# Fitting a minibinder to a bacterial nucleotidyltransferase family protein

Let's begin with the surface our binder covers. It belongs to a bacterial nucleotidyltransferase family protein, and it brings helices, strands and loops together into a patchwork of hydrophobic side chains, exposed backbone and glutamates.

Here is the target: MTGEGLFSFEFLRAMAEKEVEALLIGRQAMAVYGAPTATNDLDVLVVSKKAERILGELAESFGLVKVLEEERGMVWKRRQVRYTDDPEIPSAAGVWPRVVDILTIPRMRGFAFETAWRRRVPIKLETGGAFFVPHIDDLIVLKRRRNSDRDKEDIAWLKRHRREIVEEFPGVGG

And here is our starting design, a three-helix minibinder of 67 residues: SAYEYANSILFLVKRLSTKGGDPEVLAEATELLEEVLENPDRDPDEVRDRLERLQERDRESRRRRRR

Computed backbone of the complex, before any changes:
Amino acid sequence: MTGEGLFSFEFLRAMAEKEVEALLIGRQAMAVYGAPTATNDLDVLVVSKKAERILGELAESFGLVKVLEEERGMVWKRRQVRYTDDPEIPSAAGVWPRVVDILTIPRMRGFAFETAWRRRVPIKLETGGAFFVPHIDDLIVLKRRRNSDRDKEDIAWLKRHRREIVEEFPGVGG
Amino acid sequence: SAYEYANSILFLVKRLSTKGGDPEVLAEATELLEEVLENPDRDPDEVRDRLERLQERDRESRRRRRR
Repeated sequence: MTGEGLFSFEFLRAMAEKEVEALLIGRQAMAVYGAPTATNDLDVLVVSKKAERILGELAESFGLVKVLEEERGMVWKRRQVRYTDDPEIPSAAGVWPRVVDILTIPRMRGFAFETAWRRRVPIKLETGGAFFVPHIDDLIVLKRRRNSDRDKEDIAWLKRHRREIVEEFPGVGG
Repeated sequence: SAYEYANSILFLVKRLSTKGGDPEVLAEATELLEEVLENPDRDPDEVRDRLERLQERDRESRRRRRR
């Protein structure tokens, strides 16, 4: 029963049942690594429109609706789609807002999805299967790309705990 | 809101349950998760501080086992 009823965990469990290349990133990845992080957002990084569609359909199966779809970039194109509770259903938001951001980023300056995927960290589930987070070094690269004040704090935290994180979360070998 | 810490607490609980650790930390983390889910508007700074202390106690316990 642990974790049952928490949307973010239920989404990750359902995502693990799909055969898609997807990395949990952002503040939820910090939480996986043991930081005391706060977030309602579930940020997922993918490389393809197929993976984006599969995860979007999954979000819709939880009752979420697409509220944002953008494509940015000239040299390095990236996409963002966001799913949230349906504003036309008064009880849909409940007490705990639900947000899924699906980011499709094959490459950006200093980052390639293929490189991060090659050394991904599987997070095994009691029900079988796994979802994945980036190796700590790739998570740092992603945070450096935005480099907000919060990202700087997160990077410092990750560097301070790197030895323990790598020991506990070694990632798959190449 | 304090609810925003729920996944961080859950991941601590899950790691302790599956990989082992200090049973007092597991019990306290489980209680904190239940408290947050029952009263999601409680003081988020209090929840963050309790969670951080539990996470540090868990890391310290793991260091001792490795030595």

Every structure and binding effect we discuss is a computed prediction, with no experiment behind it. Mutations are always in the binder, and we compare each variant with the baseline, the best design so far.

## 1. Gln55→Asn

We start in the binder's third helix, where Gln55 hydrogen-bonds to the backbone of target Gly34 and Ala35 and rests against Pro36. In the prediction, Gln55→Asn seems to diminish affinity, so we keep glutamine.

Asparagine still reaches Gly34 but loses the other two residues, and binder Arg59 loses its own bond to Gly34. The shorter side chain probably fits this loop less snugly.

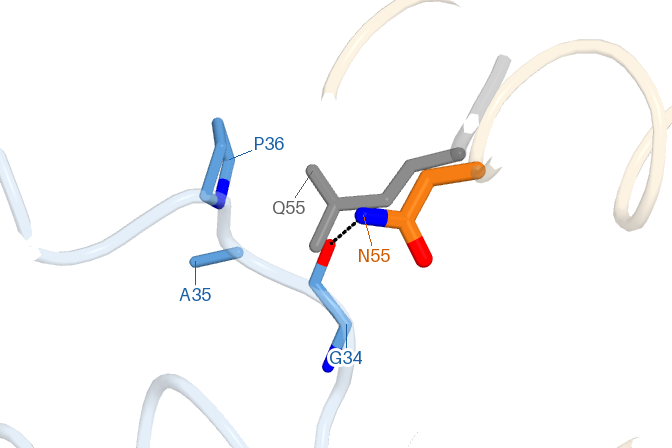
Gln55→Asn beside target Gly34, Ala35 and Pro36, with the old side chain gray, the new one orange and target residues blue. Here and below, any dashes link polar atoms that lie close in one sampled model; a bond that most other predictions lack is treated as absent in the text.

## 2. Glu4→Gly/Asn7→Asp

In the first helix, Glu4 lies along target Ala38, Thr39 and Asn40, hydrogen-bonding to the last two, while Asn7 bonds to target Ser8 and Gln28. Basically, this pair pushes predicted binding nowhere, and the baseline stays.

Aspartate preserves asparagine's contacts. Glycine keeps only the backbone-to-backbone bond with Thr39, which needs no side chain and may be what matters here.

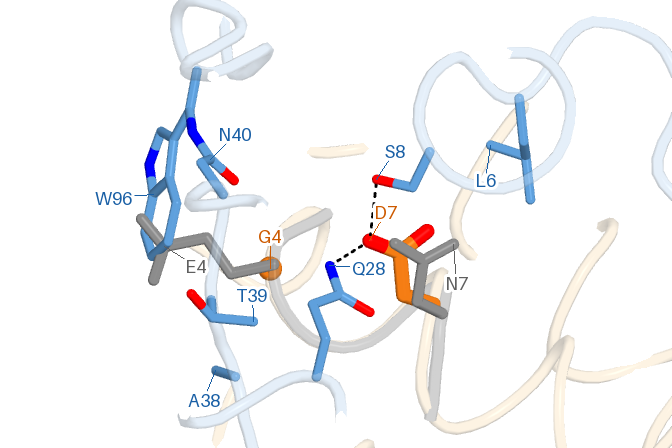
Glu4→Gly/Asn7→Asp with target Ser8, Gln28, Ala38, Thr39 and Asn40.

## 3. Phe11→Lys

Phe11, also in the first helix, nestles against target Ala31, Val32 and Phe131. Of the two, the baseline and the lysine variant, the better predicted binder is the baseline, by far.

The variant cannot be placed reliably on the target. The likely trouble is that we have removed an aromatic ring from a hydrophobic patch and offered a charge, which is costly to bury.

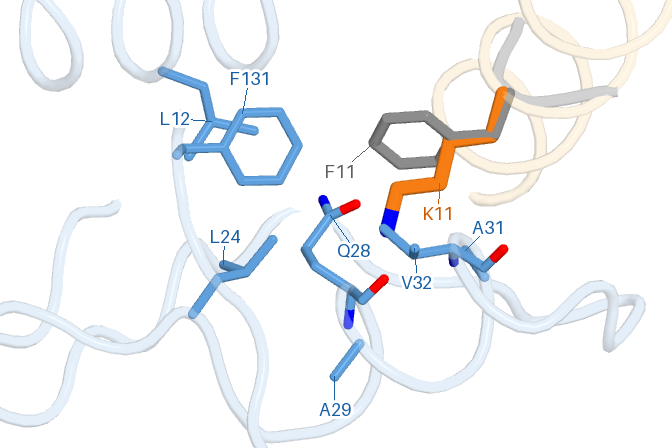
Phe11→Lys, laid onto the baseline's pose, among target Leu12, Ala31, Val32 and Phe131.

## 4. Tyr3→Arg/Glu46→Asp

Tyr3, early in the first helix, leans on target Leu6 and Trp96; Glu46, in the third, makes no lasting contact. Our note on this pair: it makes the modelled binder bind worse, so we leave both behind.

Arginine only grazes Leu6, and aspartate stays off the target. I suspect the lost aromatic packing, though we cannot separate the two mutations.

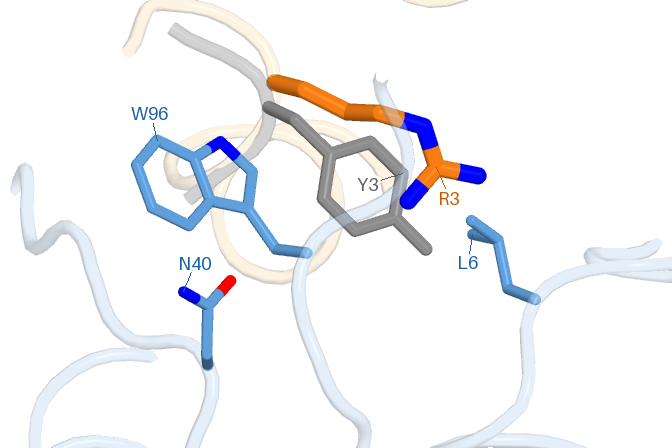
Tyr3→Arg near target Leu6, Asn40 and Trp96.

## 5. Tyr3→Glu/Asn7→Asp

Again we replace the tyrosine touching target Leu6 and Trp96, now with the asparagine that bonds to target Ser8 and Gln28 changed too. The pair seems to diminish predicted affinity sharply, and we keep neither.

Aspartate holds its contacts, while glutamate touches Trp96 but loses Leu6. Binder Arg62 also loses its salt bridge to target Glu168. Since Asn7→Asp is tolerated in variant 2, suspicion falls on placing a carboxylate beside hydrophobic residues.

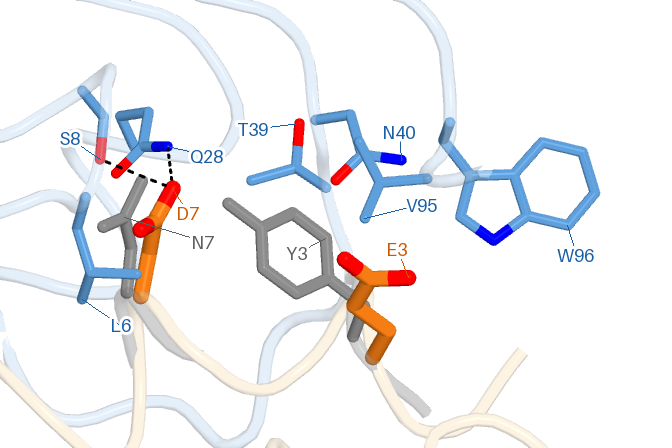
Tyr3→Glu/Asn7→Asp with target Leu6, Ser8, Gln28 and Trp96.

## 6. Val25→Ile

Val25 sits in the second helix, without a regular partner on the target. Basically, Val25→Ile leaves computed binding about where it is, so valine stays.

Isoleucine finds no partner either, as you might expect of a conservative swap away from the interface.

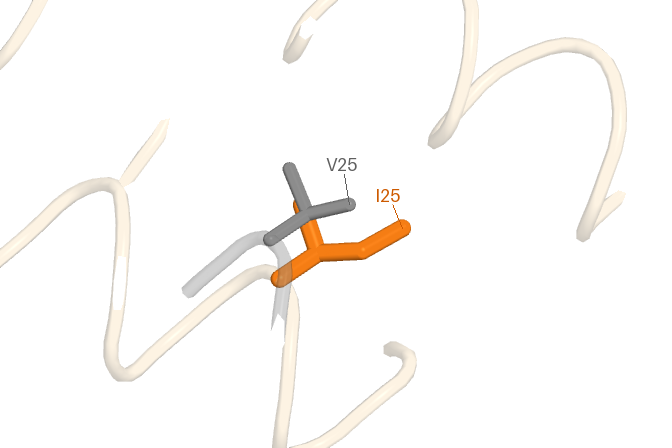
Val25→Ile, with no target residue close enough to draw.

## 7. Tyr5→Arg

Back in the first helix, Tyr5 covers target Pro36, Thr37 and Ala38. Between the baseline and the arginine variant, the predictions prefer the baseline by a wide margin.

No dependable bound arrangement emerges. A flat ring presumably gives this loop a packing surface that flexible, charged arginine cannot supply.

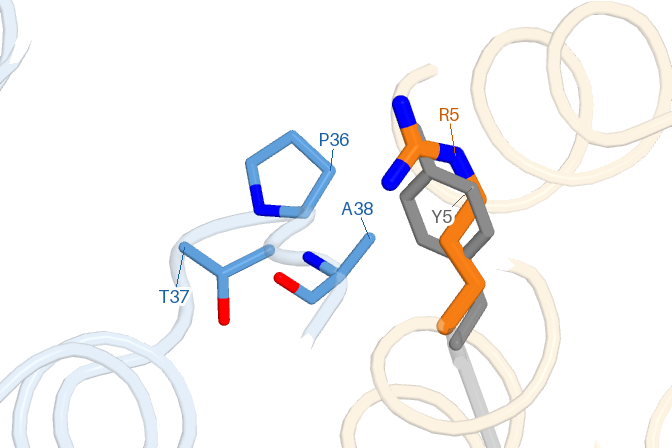
Tyr5→Arg, laid onto the baseline's pose, beside target Pro36, Thr37 and Ala38.

## 8. Arg48→Ala

Arg48 reaches from the third helix to that same target Pro36. Our note on Arg48→Ala: it makes predicted binding far worse, so arginine stays.

Alanine no longer holds contact with the proline, but that alone hardly explains so large a drop. Perhaps arginine also supports the binder's own structure.

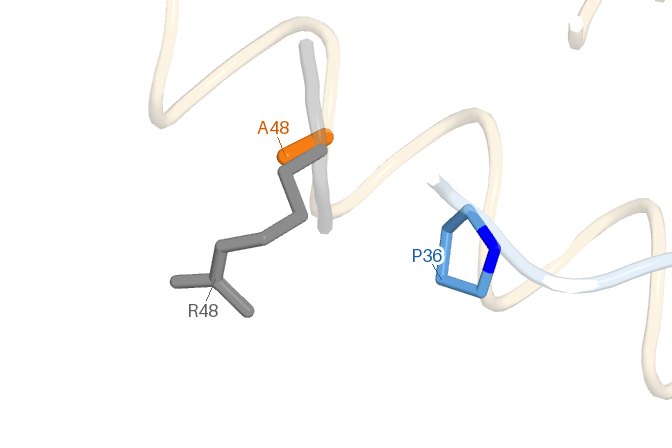
Arg48→Ala next to target Pro36.

## 9. Asn7→Arg/Val13→Ile/Gln55→Arg

Asn7 bonds to target Ser8 and Gln28, and Gln55 to the backbone of target Gly34 and Ala35; Val13, in the first helix, has no consistent contact. Together, these mutations seem to diminish computed affinity greatly, and the baseline stands.

The complex is too uncertain for us to read contacts. Bulky arginines may crowd sites that accommodate smaller amides, but we cannot single out a culprit.

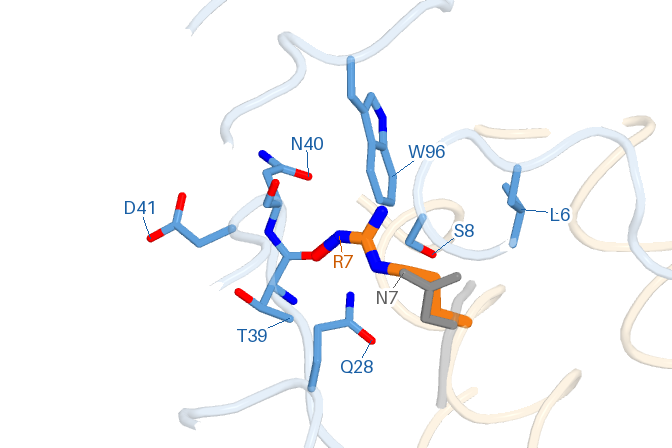
Asn7→Arg among target Ser8, Gln28, Thr39 and Asn40.

## 10. Ser8→Ala/Lys14→Leu

In the binder's first helix, Ser8 hydrogen-bonds to target Thr37. Lys14 bonds to the backbone of target Thr2, touches Phe9 and forms a salt bridge with Glu126. Basically, the pair pushes predicted binding upward, and this becomes our baseline.

Alanine brushes target Ala31, Ala35 and Thr37, while leucine settles against Leu125 and Glu126. Binder Phe11 adds target Leu12 and Gln28, and binder Ser17 bonds to Glu126. A more hydrophobic face may seat the helix better, although neither mutation earns the credit alone.

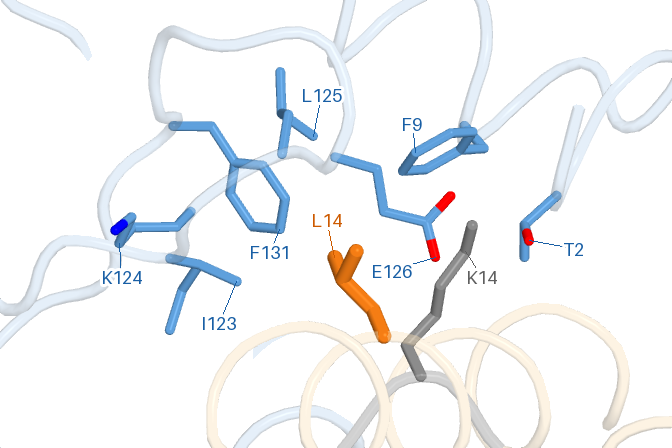
Lys14→Leu with target Thr2, Phe9, Leu125 and Glu126.

## 11. Glu4→Asp/Ala6→Asp/Val13→Leu

Along the first helix, Glu4 meets target Ala38 through Asn40, Ala6 touches target Leu6, and Val13 now touches target Thr2. Of the baseline and this variant, the one expected to bind better is the baseline.

Asp4 keeps the hydrogen bonds, but Asp6 merely skims target Gly5 and Leu6, and Leu13 leaves Thr2. Binder Tyr3 and Leu10 lose packing too. A charge beside Leu6 is one plausible cause.

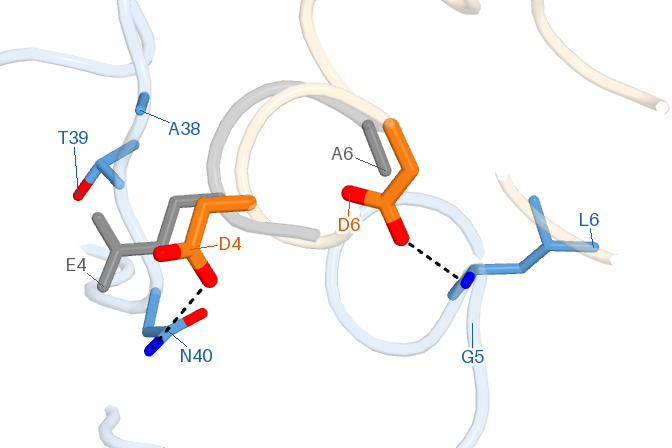
Glu4→Asp/Ala6→Asp near target Gly5, Leu6, Thr39 and Asn40.

## 12. Glu4→Gly

Now we change Glu4 alone, removing the side chain that lies along target Ala38 through Asn40. Our note here: the modelled binder binds much the same, so the baseline keeps glutamate.

The backbone bond to target Thr39 survives, while the packing and the Asn40 bond disappear. That suggests this side chain is dispensable.

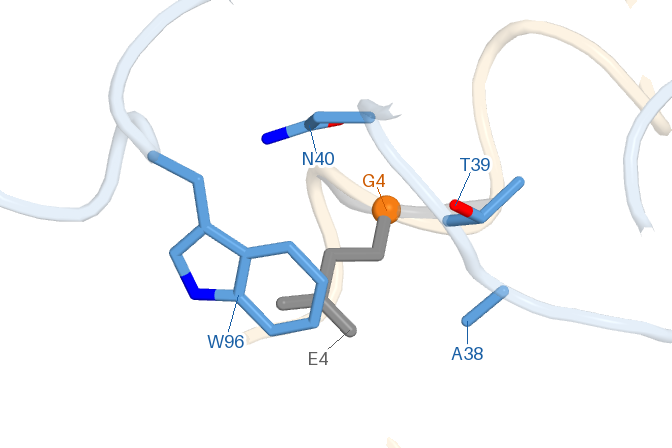
Glu4→Gly beside target Ala38, Thr39, Asn40 and Trp96.

## 13. Ser17→Arg

Farther along the first helix, Ser17 hydrogen-bonds to target Glu126. Ser17→Arg seems to enhance predicted affinity, and we carry it forward.

The hydrogen bond becomes a salt bridge, so the gain probably comes from giving Glu126 a positive partner again. Meanwhile, binder Arg15 picks up target Phe169. Notice that binder Arg48 loses target Pro36, another reason to doubt that this contact explains variant 8.

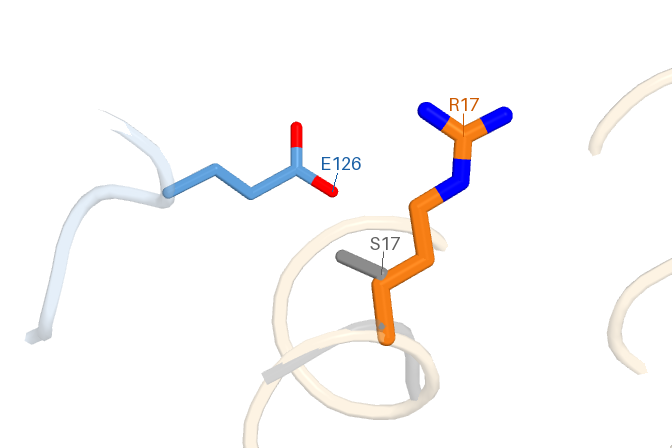
Ser17→Arg with target Glu126.

## 14. Leu14→Arg/Leu37→Glu/Glu52→Ala

Here each helix changes. Leu14 rests on target Leu125, Leu37 grazes target Leu6, and Glu52 meets target Pro36. Basically, the trio pushes computed binding steeply downward, and we discard it.

Glu37 touches target Met1, and Ala52 retains Pro36. Arg14 contacts target Phe9 and forms a salt bridge with Glu126, while binder Arg17 loses its own. The arginines may be competing for one carboxylate, though the other mutations could contribute.

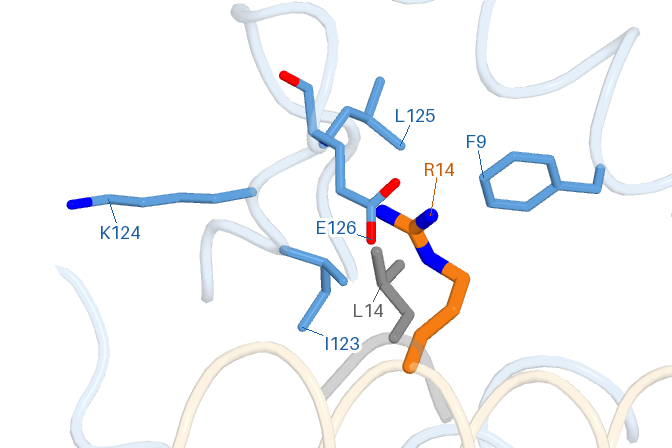
Leu14→Arg near target Phe9, Leu125 and Glu126.

## 15. Arg59→Lys/Arg63→His

In the third helix, Arg59 bonds to the backbone of target Gly34 and lies against His161, while Arg63 pairs with target Glu164. Of the two designs, the better predicted binder is the baseline, so both arginines stay.

Lysine switches to a salt bridge with Glu164, which histidine scarcely reaches, and binder Gln55 loses its bond to target Ala35. Arginine's long reach and multiple hydrogen-bond donors may let this helix hold the target's loop and helix together.

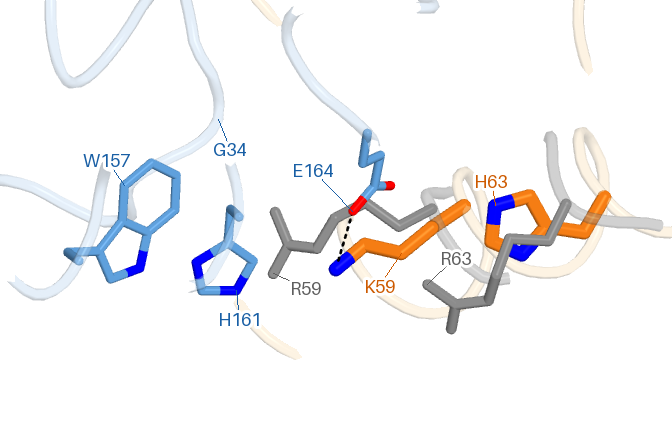
Arg59→Lys/Arg63→His with target Gly34, Trp157, His161 and Glu164.

## 16. Glu4→Gly/Leu10→Ala/Lys19→Gln

All three sit in the first helix. Glu4 follows target Ala38 through Asn40, Leu10 touches target Leu6 and Phe9, and Lys19 engages both the backbone and the charge of target Glu168. Our note on this combination: it makes the modelled binder bind better, and all three mutations enter the baseline.

Glycine keeps the backbone bond to target Thr39, alanine keeps Phe9, and glutamine brushes Lys124. Binder Phe11 gains target Phe9, and binder Val13 and Leu14 gain target Thr2, although other contacts with Gln28 and Glu168 are lost. Smaller side chains may let the helix settle differently. Since Glu4→Gly alone changes little in variant 12, the gain probably involves the others.

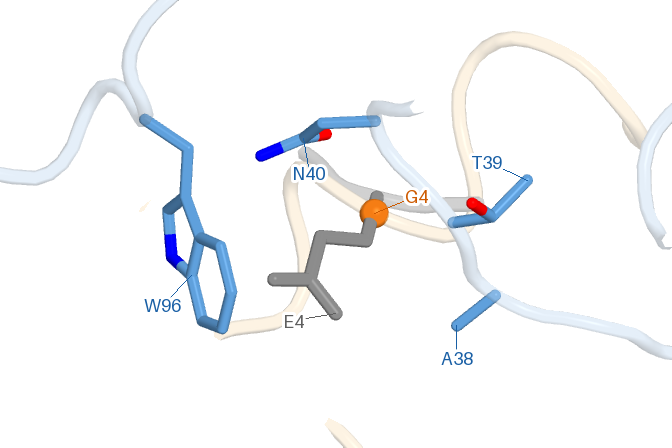
Glu4→Gly alongside target Ala38, Thr39, Asn40 and Trp96.

## 17. Leu14→Asn/Gln19→Gly/Gln55→Leu

Leu14 now touches target Thr2, Phe9, Leu125 and Glu126; Gln19 skims target Lys124; and Gln55 bonds to target Gly34 and Ala35. These mutations seem to leave predicted affinity roughly intact, so the baseline stands.

Asn14 retains Thr2 and Phe9 and bonds to the backbone of Lys124, while Gly19 has no stable contact. Leu55 gives up the hydrogen bonds but, unlike asparagine in variant 1, still packs against target Pro36. That packing may be what counts, or gains and losses may simply cancel.

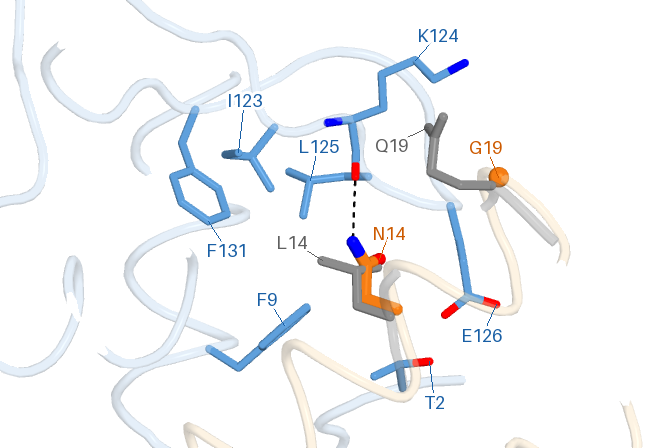
Leu14→Asn/Gln19→Gly among target Thr2, Phe9, Lys124, Leu125 and Glu126.

## What this target wants from a binder

Our best design is variant 16, predicted to bind far better than the start, with a confidently modelled interface. It carries Glu4→Gly/Ser8→Ala/Leu10→Ala/Lys14→Leu/Ser17→Arg/Lys19→Gln.

Here is its sequence: SAYGYANAIAFLVLRLRTQGGDPEVLAEATELLEEVLENPDRDPDEVRDRLERLQERDRESRRRRRR

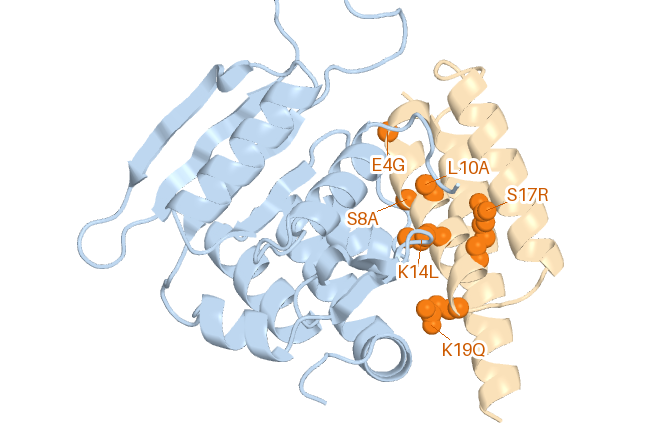
The final complex, with the target pale blue, the binder pale orange and side chains that differ from the start as orange spheres.

So what do the predictions favor? They favor a first helix anchored by aromatic rings: Tyr3 against target Leu6, Tyr5 over target Pro36 through Ala38, and Phe11 in the hydrophobic patch around target Val32 and Phe131. Around these, alanines at binder positions 8 and 10 and leucine at 14 do well in the combinations we have seen, while position 4 appears to need only its backbone.

They also favor arginine at binder position 17, facing target Glu126. In the third helix, they favor keeping Arg48, the Arg59 and Arg63 pair, and a side chain at 55 that reaches target Pro36, as glutamine does.

Above all, they argue against trading the aromatic anchors for charges. More tentatively, because those mutations come in groups, they discourage an acid at binder position 6 and arginine at 7, 14 or 55.